The starting design is an antibody Fv whose heavy (HC) and light (LC) variable domains are modelled against an ESAT-6-like protein from Eubacteriales. It has no well-defined position on that target. All structures and changes in binding described here come from calculation, and none has been checked by experiment. Residues are numbered sequentially along each chain, not by an antibody convention.

Target: MAGTIKITPEELRSAAGFLKDKLDAMTSEANQLKARIDTVTSNWEGAAQSAFVAEFTDKMWPVLSKNLPELITGIQGQLNATAKTMEDTDAAIASKIK

Starting design: VH: QVQLKQSGPGLVQPSQSLSITCTVSGFSLTVYSVHWVRQSPGKGLEWLGVIWSDGNTDYNTPFTSRLSINKDNSKSQVFFKMNSLQSNDTAIYYCARRLSDDDNVLGYWGQGTLVTVSA VL: DILLTQSPVILSVSPGERVSFSCRASQSIDKFLHWYQQRTNGSPRLLIKYASTLVDGIPSRFSGSGSGTDFTLSINSVESEDIADYYCQQTFALPRTFGAGTKLELK

Structure prediction before any mutation:
């Protein structure tokens, strides 16, 4: 009995909404982290401190600000697209049964 | 049609609690978060907090000890409660929703609830 | 918290004039700055999102520019219906914060 539990378009859209809300919350925290790091590093003088800034800028920040958001947005889009396909299929089937 | 409708205005005695119900239509609370913002003469527009689609909340730091936001997804209602009101809590209180799936900007606003805390 | 400073406090204009509203952030907020209009007894109405994107249904006489810390809202030819308060708001971080507003009034 594979498929005896049926996910609905509403559940898919709810999962997409959950991902959007969590991405928004995570983006806010990541932006605050970056602002705190910028404040701490602006109080340093001399070239010796630049290695920490480069490591954050080159490695950590692209993950937090681009790669992770793009991944989550992609999953969100797939969930909404699947929900729409299910809705359109259900409507097409219903119109033929009459 | 997205709508947020708030319970009517209130007069509150000092040290008492404020309760506002935001009833939504045209969208699901399981998909969209609802934010709360107030507008007062002393502080202007002030973000108070949010209830996320999963029911978790984030509150602005000054309000964490006296603000409680809850919801009933099946009734499409969000419940705002703030305790220990003082005269500087006199304000118009709004509930609001993001504009779209692609934005986190508040594009839909309730009509506002005027709350007056008597001296 | 990110402070948004709006200037001037009041703009007095005649219909047809071009006006500009300023908003400055206490730190870089990239383009996460938004503009609202609020008429007397009304709720805030979103005009411009992400510094420069006009919201659907908002008249094209409204425009926005800027990034980082300095932002501008412009109305290229003021109409009487534009008499309102104007607020900037940031979504770069929680708590979300608003400017104190600029009042647009008739001369």

The first variant has threonine in place of HC Asn104, in CDR-H3, and its predicted affinity is lower. A branched hydroxyl side chain replaces an amide, but neither design docks reliably, so no contact can be blamed.

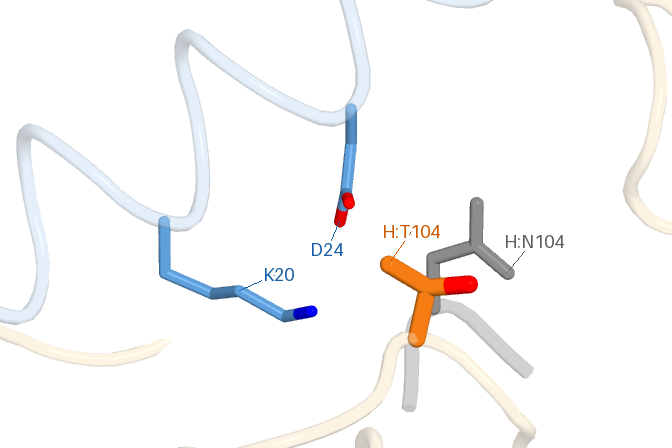
Threonine in place of HC Asn104 near target Lys20 and Asp24, with the old side chain gray, the new one orange and the target blue. Here and below, any dashes link polar atoms that lie close in one sampled model; some don't hold up in repeat predictions, and the text doesn't count them.

Tyrosine in place of HC Ser53, in CDR-H2, is disfavored by the calculation. The ring needs far more room than serine, though the binding mode is too uncertain to show a clash.

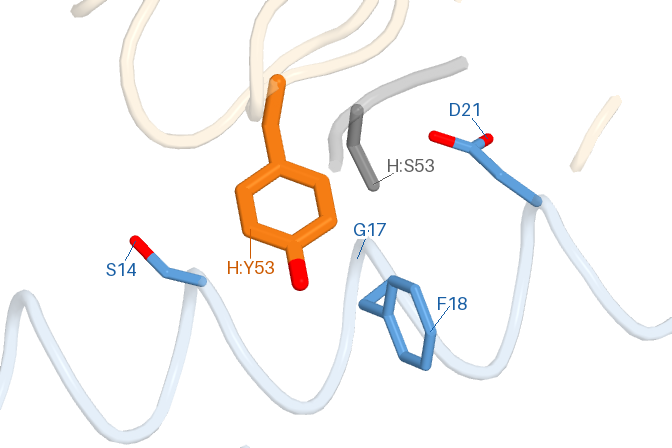
Tyrosine in place of HC Ser53, with target Ser14, Gly17, Phe18 and Asp21.

With asparagine in place of HC Arg98, in CDR-H3, predicted affinity is lower. The replacement gives up both length and positive charge, and the Fv remains unsettled on the target.

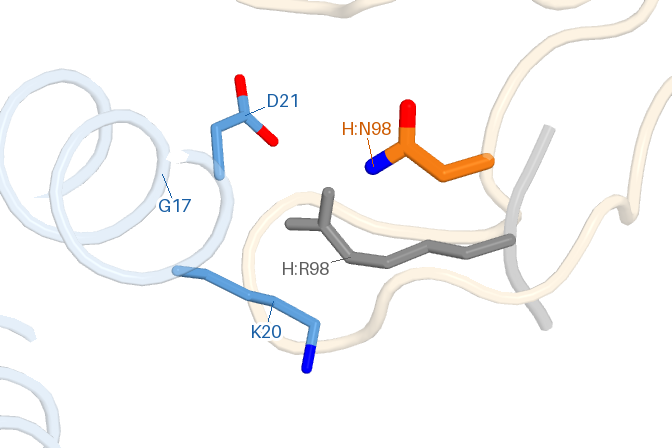
Asparagine in place of HC Arg98, with target Gly17, Lys20 and Asp21.

Asparagine in place of HC Asp54, in CDR-H2, is disfavored by the calculation. Shape is kept while the negative charge goes, which hints that the charge is useful, although no dependable contact shows this.

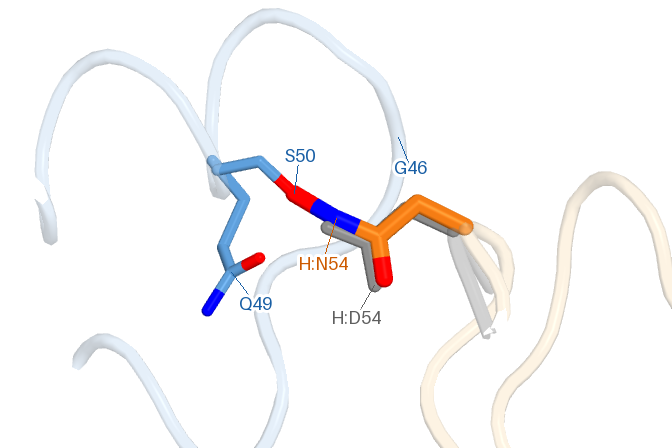
Asparagine in place of HC Asp54, with the old binder laid onto the new pose near target Gly46, Gln49 and Ser50.

Tyrosine in place of HC Arg98 lowers predicted affinity. An aromatic ring, like the short amide, fails to stand in for arginine here, and there is no trustworthy interface to explain why.

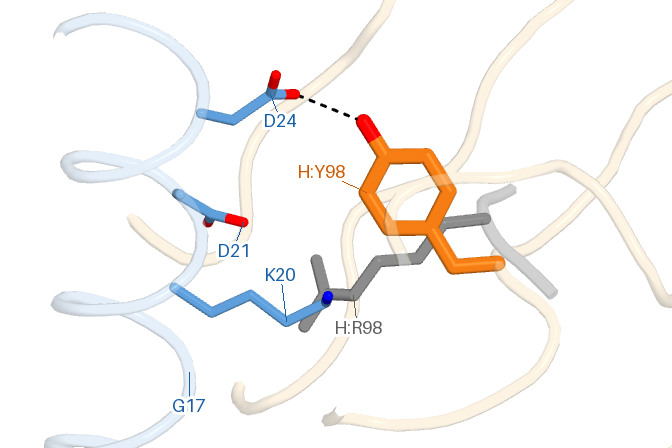
Tyrosine in place of HC Arg98, with target Gly17, Lys20, Asp21 and Asp24.

For leucine in place of HC Asp103, in CDR-H3, the calculation is unfavorable. Exchanging a carboxylate for a hydrophobic group leaves the placement of the Fv unresolved.

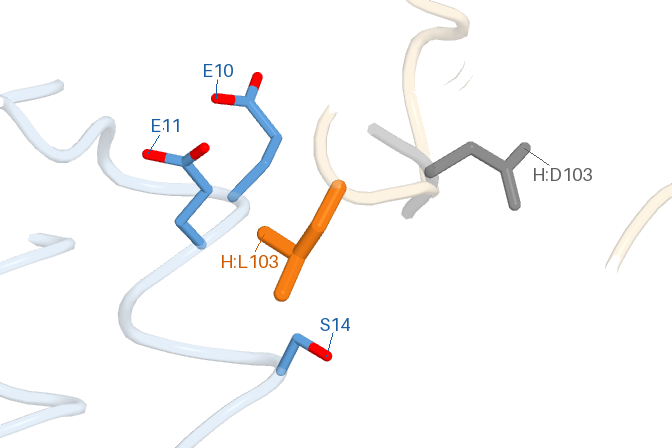
Leucine in place of HC Asp103, with the old binder laid onto the new pose near target Glu10, Glu11 and Ser14.

A variant combining asparagine in place of HC Asp103 with phenylalanine in place of HC Asn104 has lower predicted affinity. The loop loses a charge and gains a ring without finding a clear site, and the two effects cannot be separated. The starting design remains the parent sequence.

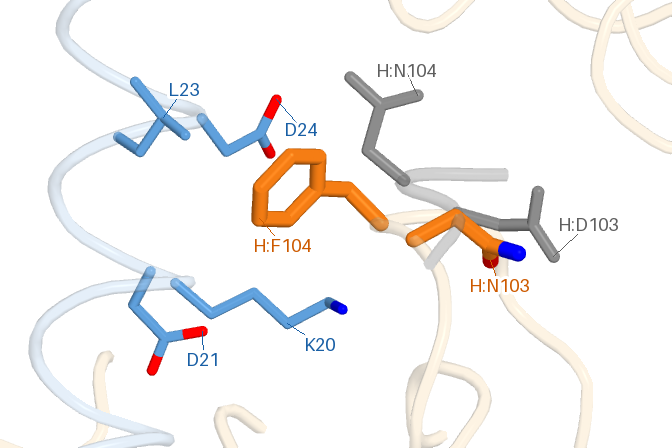
Asparagine in place of HC Asp103 and phenylalanine in place of HC Asn104, with target Lys20, Asp21, Leu23 and Asp24.

Valine in place of LC Ala93, in CDR-L3, is favored by the calculation. The Fv now takes a defined position on a helical face of the target, with valine resting against target Asn31 and Gln32. Its two extra methyl groups probably reach a surface that alanine is too short to cover. This variant becomes the parent sequence.

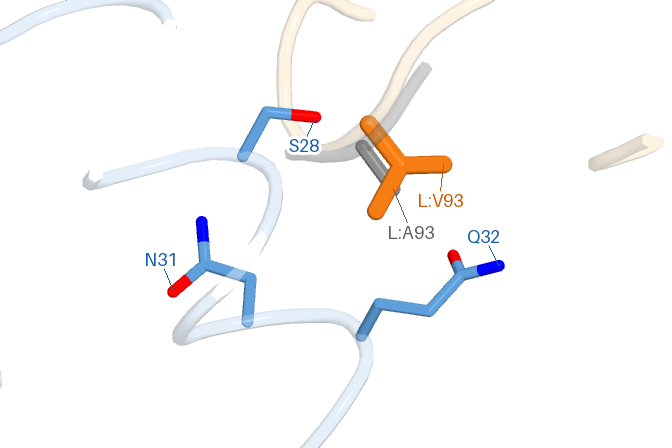
Valine in place of LC Ala93, with target Ser28, Asn31 and Gln32.

With leucine in place of HC Asp54 and tryptophan in place of LC Gln27, in CDR-L1, predicted affinity is much lower. In the parent sequence, HC Asp54 lies against target Phe18 and forms a salt bridge with target Lys22, while LC Gln27 only grazes target Ala35. The variant loses its defined position. Leucine cannot pair with lysine, but the bulky tryptophan may also be responsible.

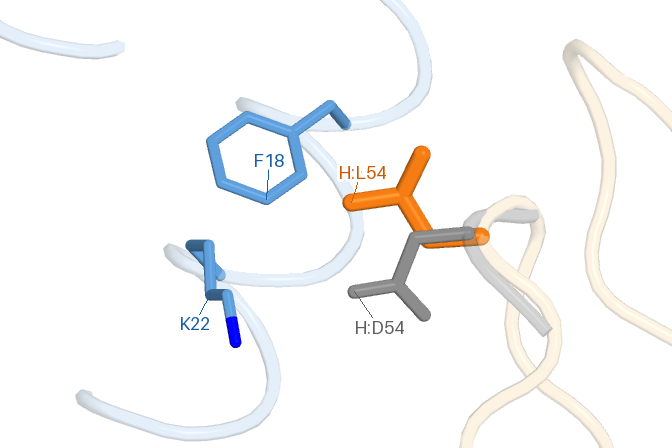
Leucine in place of HC Asp54, with target Phe18 and Lys22.

Aspartate in place of HC Ser53 is strongly disfavored by the calculation. Serine hydrogen-bonds to target Asp21, and the pair share a further bond involving the backbone. The replacement would bring two carboxylates together, and their repulsion plausibly explains why the Fv no longer docks reliably.

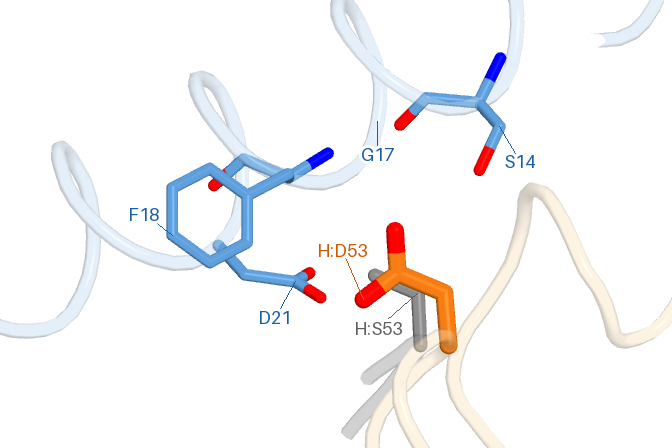
Aspartate in place of HC Ser53, laid onto the earlier pose beside target Ser14, Gly17, Phe18 and Asp21.

Proline in place of HC Asp103 gives a much lower predicted affinity. The aspartate takes part in a backbone hydrogen bond with target Lys20, whereas the variant has no settled binding mode. Proline removes the backbone NH and the charge and restricts the loop's shape, any of which could disturb this region.

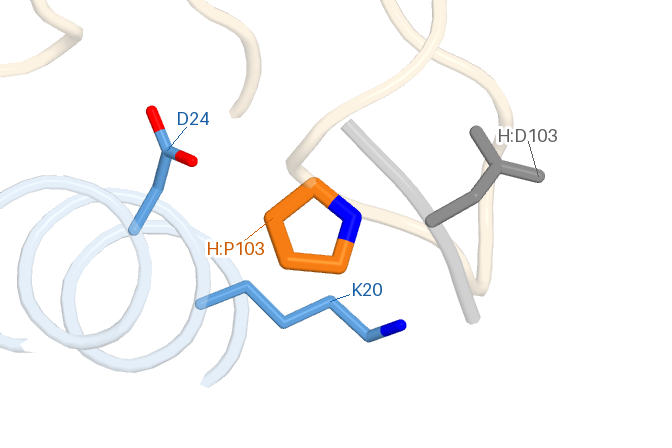
Proline in place of HC Asp103, with target Lys20 and Asp24.

Lysine in place of HC Ser53, together with isoleucine in place of LC Leu94 in CDR-L3, is heavily disfavored by the calculation. The docking becomes uncertain, taking with it the serine's bonds to target Asp21 and the leucine's backbone hydrogen bond with target Ser28. Lysine complements aspartate in charge but may be too long for this spot. Isoleucine, which branches close to the backbone, could also contribute.

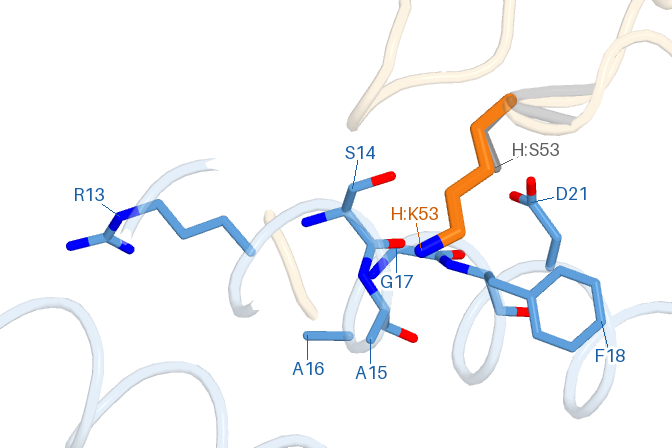
Lysine in place of HC Ser53, laid onto the earlier pose beside target Arg13 through Phe18 and Asp21.

With asparagine in place of HC Thr30, in CDR-H1, and threonine in place of HC Ser53, predicted affinity is higher. HC position 30 keeps its backbone hydrogen bond with target Ser14. HC Thr53 preserves the bonds to target Asp21 and adds packing against it, presumably through its methyl group. That is a plausible source of the gain, though neither replacement is tested alone.

The gain comes despite the loss of salt bridges from HC Asp54 to target Lys22 and from HC Arg98 to target Asp21, and of a backbone hydrogen bond between HC Asp101 and target Gln76. Both replacements enter the parent sequence.

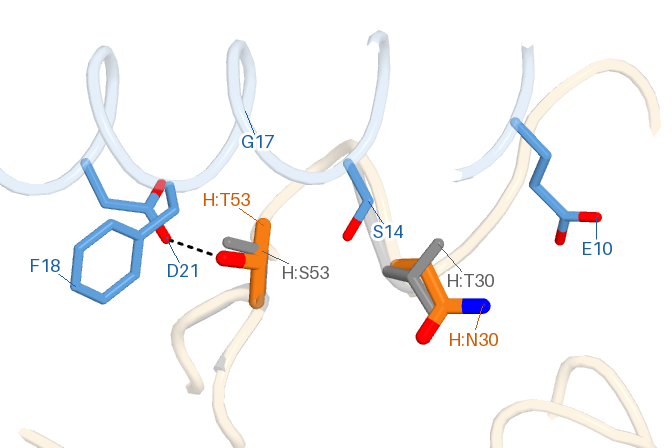
Threonine in place of HC Ser53 and asparagine in place of HC Thr30, with target Glu10, Ser14, Gly17, Phe18 and Asp21.

Threonine in place of HC Asp102, in CDR-H3, with leucine in place of LC Phe32, in CDR-L1, leaves predicted affinity about the same. Either residue at HC position 102 only brushes target Lys20. Leucine gives up the ring's packing on target Thr27 for slight contact with target Asn31. The HC Asp54 salt bridge and the HC Asp101 bond to target Gln76 return, perhaps compensating. The parent sequence is retained.

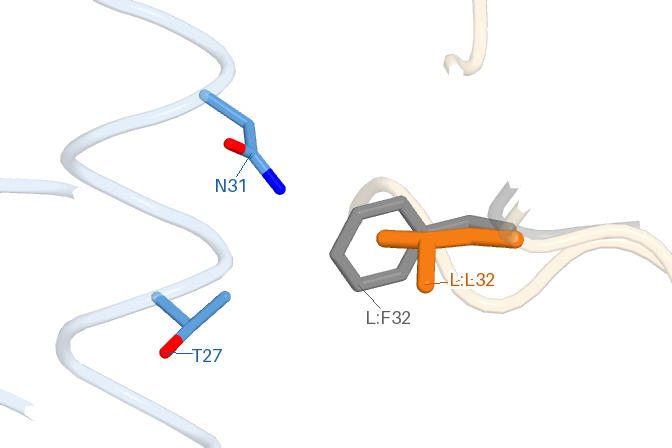
Leucine in place of LC Phe32, with target Thr27 and Asn31.

For alanine in place of HC Asn30 with leucine in place of HC Arg98, the calculation is essentially neutral. The backbone hydrogen bond to target Ser14 survives, suggesting that it needs no particular side chain at HC position 30. Arginine packs against target Lys20, whereas leucine makes only glancing contact with it and with target Asp24. HC Thr53 gains packing on target Gly17, and HC Asn104 loses its packing on target Asp24. Neither replacement is kept.

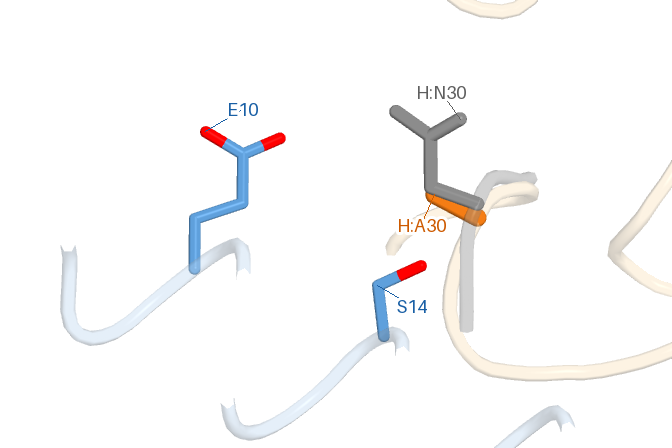
Alanine in place of HC Asn30, with target Glu10 and Ser14.

Tyrosine in place of LC Leu94 raises predicted affinity. The backbone hydrogen bond with target Ser28 persists, while the ring now packs against target Asp24 and Ser28 and the hydroxyl bonds to that aspartate. Around the same residue, HC Trp52 gains packing and LC Arg96 a salt bridge, and HC Asp101 adds a backbone hydrogen bond with target Lys20. The larger side chain appears to help both chains close around target Asp24. This variant becomes the parent sequence.

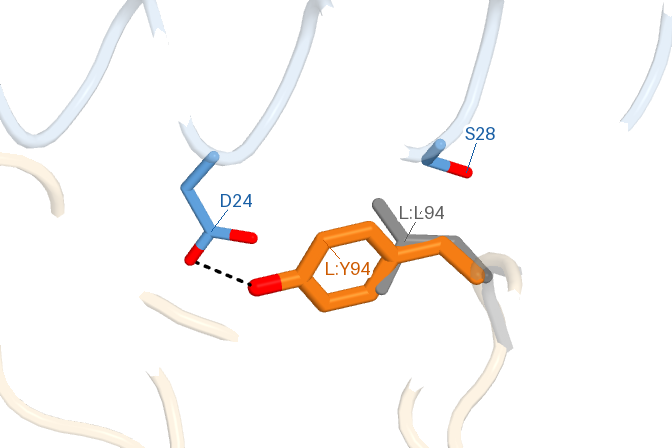
Tyrosine in place of LC Leu94, with target Asp24 and Ser28.

With threonine in place of HC Asn104 and phenylalanine in place of LC Tyr94, predicted affinity is little changed. Threonine loses the asparagine's hydrogen bond to target Lys20 but still packs on target Asp24. Phenylalanine loses the hydroxyl bond to that aspartate while keeping the ring's packing and the backbone bond with target Ser28. Packing therefore seems to matter more than these side-chain hydrogen bonds. The parent sequence stays as it is.

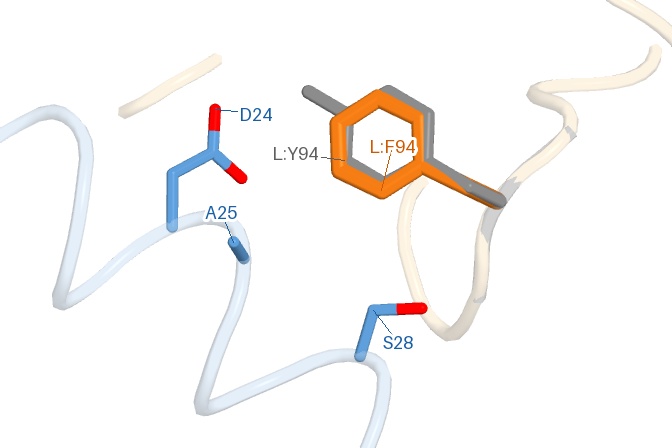
Phenylalanine in place of LC Tyr94, with target Asp24, Ala25 and Ser28.

Arginine in place of LC Phe32 is neither favored nor disfavored by the calculation. Packing on target Thr27 gives way to light contact with it and with target Asn31. LC Tyr94 gains a backbone hydrogen bond with target Gln32, while HC Trp52 loses its packing on target Asp24. As with leucine, the ring appears replaceable, but the change is not carried forward.

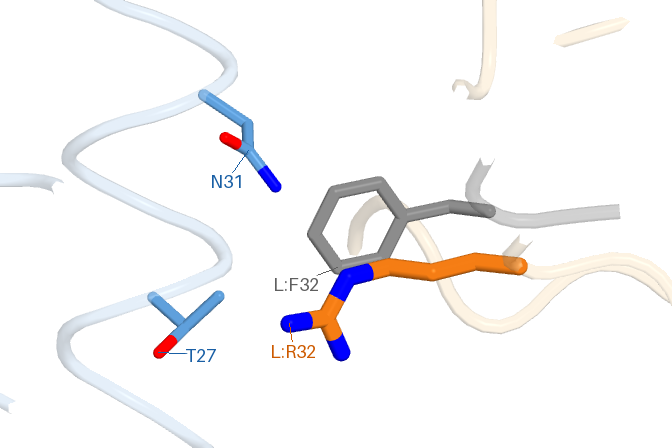
Arginine in place of LC Phe32, with target Thr27 and Asn31.

The best design overall carries HC Asn30, HC Thr53, LC Val93 and LC Tyr94. Its predicted affinity is much higher than that of the starting design, and its interface is modelled with moderate confidence.

Final design: VH: QVQLKQSGPGLVQPSQSLSITCTVSGFSLNVYSVHWVRQSPGKGLEWLGVIWTDGNTDYNTPFTSRLSINKDNSKSQVFFKMNSLQSNDTAIYYCARRLSDDDNVLGYWGQGTLVTVSA VL: DILLTQSPVILSVSPGERVSFSCRASQSIDKFLHWYQQRTNGSPRLLIKYASTLVDGIPSRFSGSGSGTDFTLSINSVESEDIADYYCQQTFVYPRTFGAGTKLELK

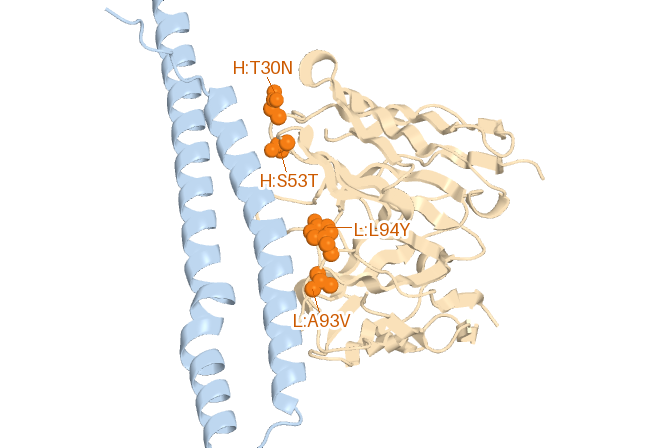
The final complex, with the target pale blue, the binder pale orange and side chains that differ from the start as orange spheres.

The predictions favor a binder that follows the target's helical face from Arg13 to Gln32, with close packing around target Asp21 and Asp24. HC position 53 suits a small hydroxyl side chain that bonds to target Asp21, next to HC Trp52, which covers both aspartates. LC position 94 suits an aromatic ring over target Asp24 and Ser28, with LC Arg96 supplying the countercharge. LC position 93 suits valine against target Asn31 and Gln32, beside the contacts of LC Phe92. CDR-H3 holds target Lys20 through packing and hydrogen bonds, several involving the backbone.

HC positions 30 and 102 and LC position 32 appear tolerant. HC positions 98 and 104 accept the paired replacements tried in the docked interface, although changes there are disfavored in the starting design. The calculations argue against bulky or charged residues at HC position 53, against replacing HC Asp103, especially with proline, and more tentatively against replacing HC Asp54.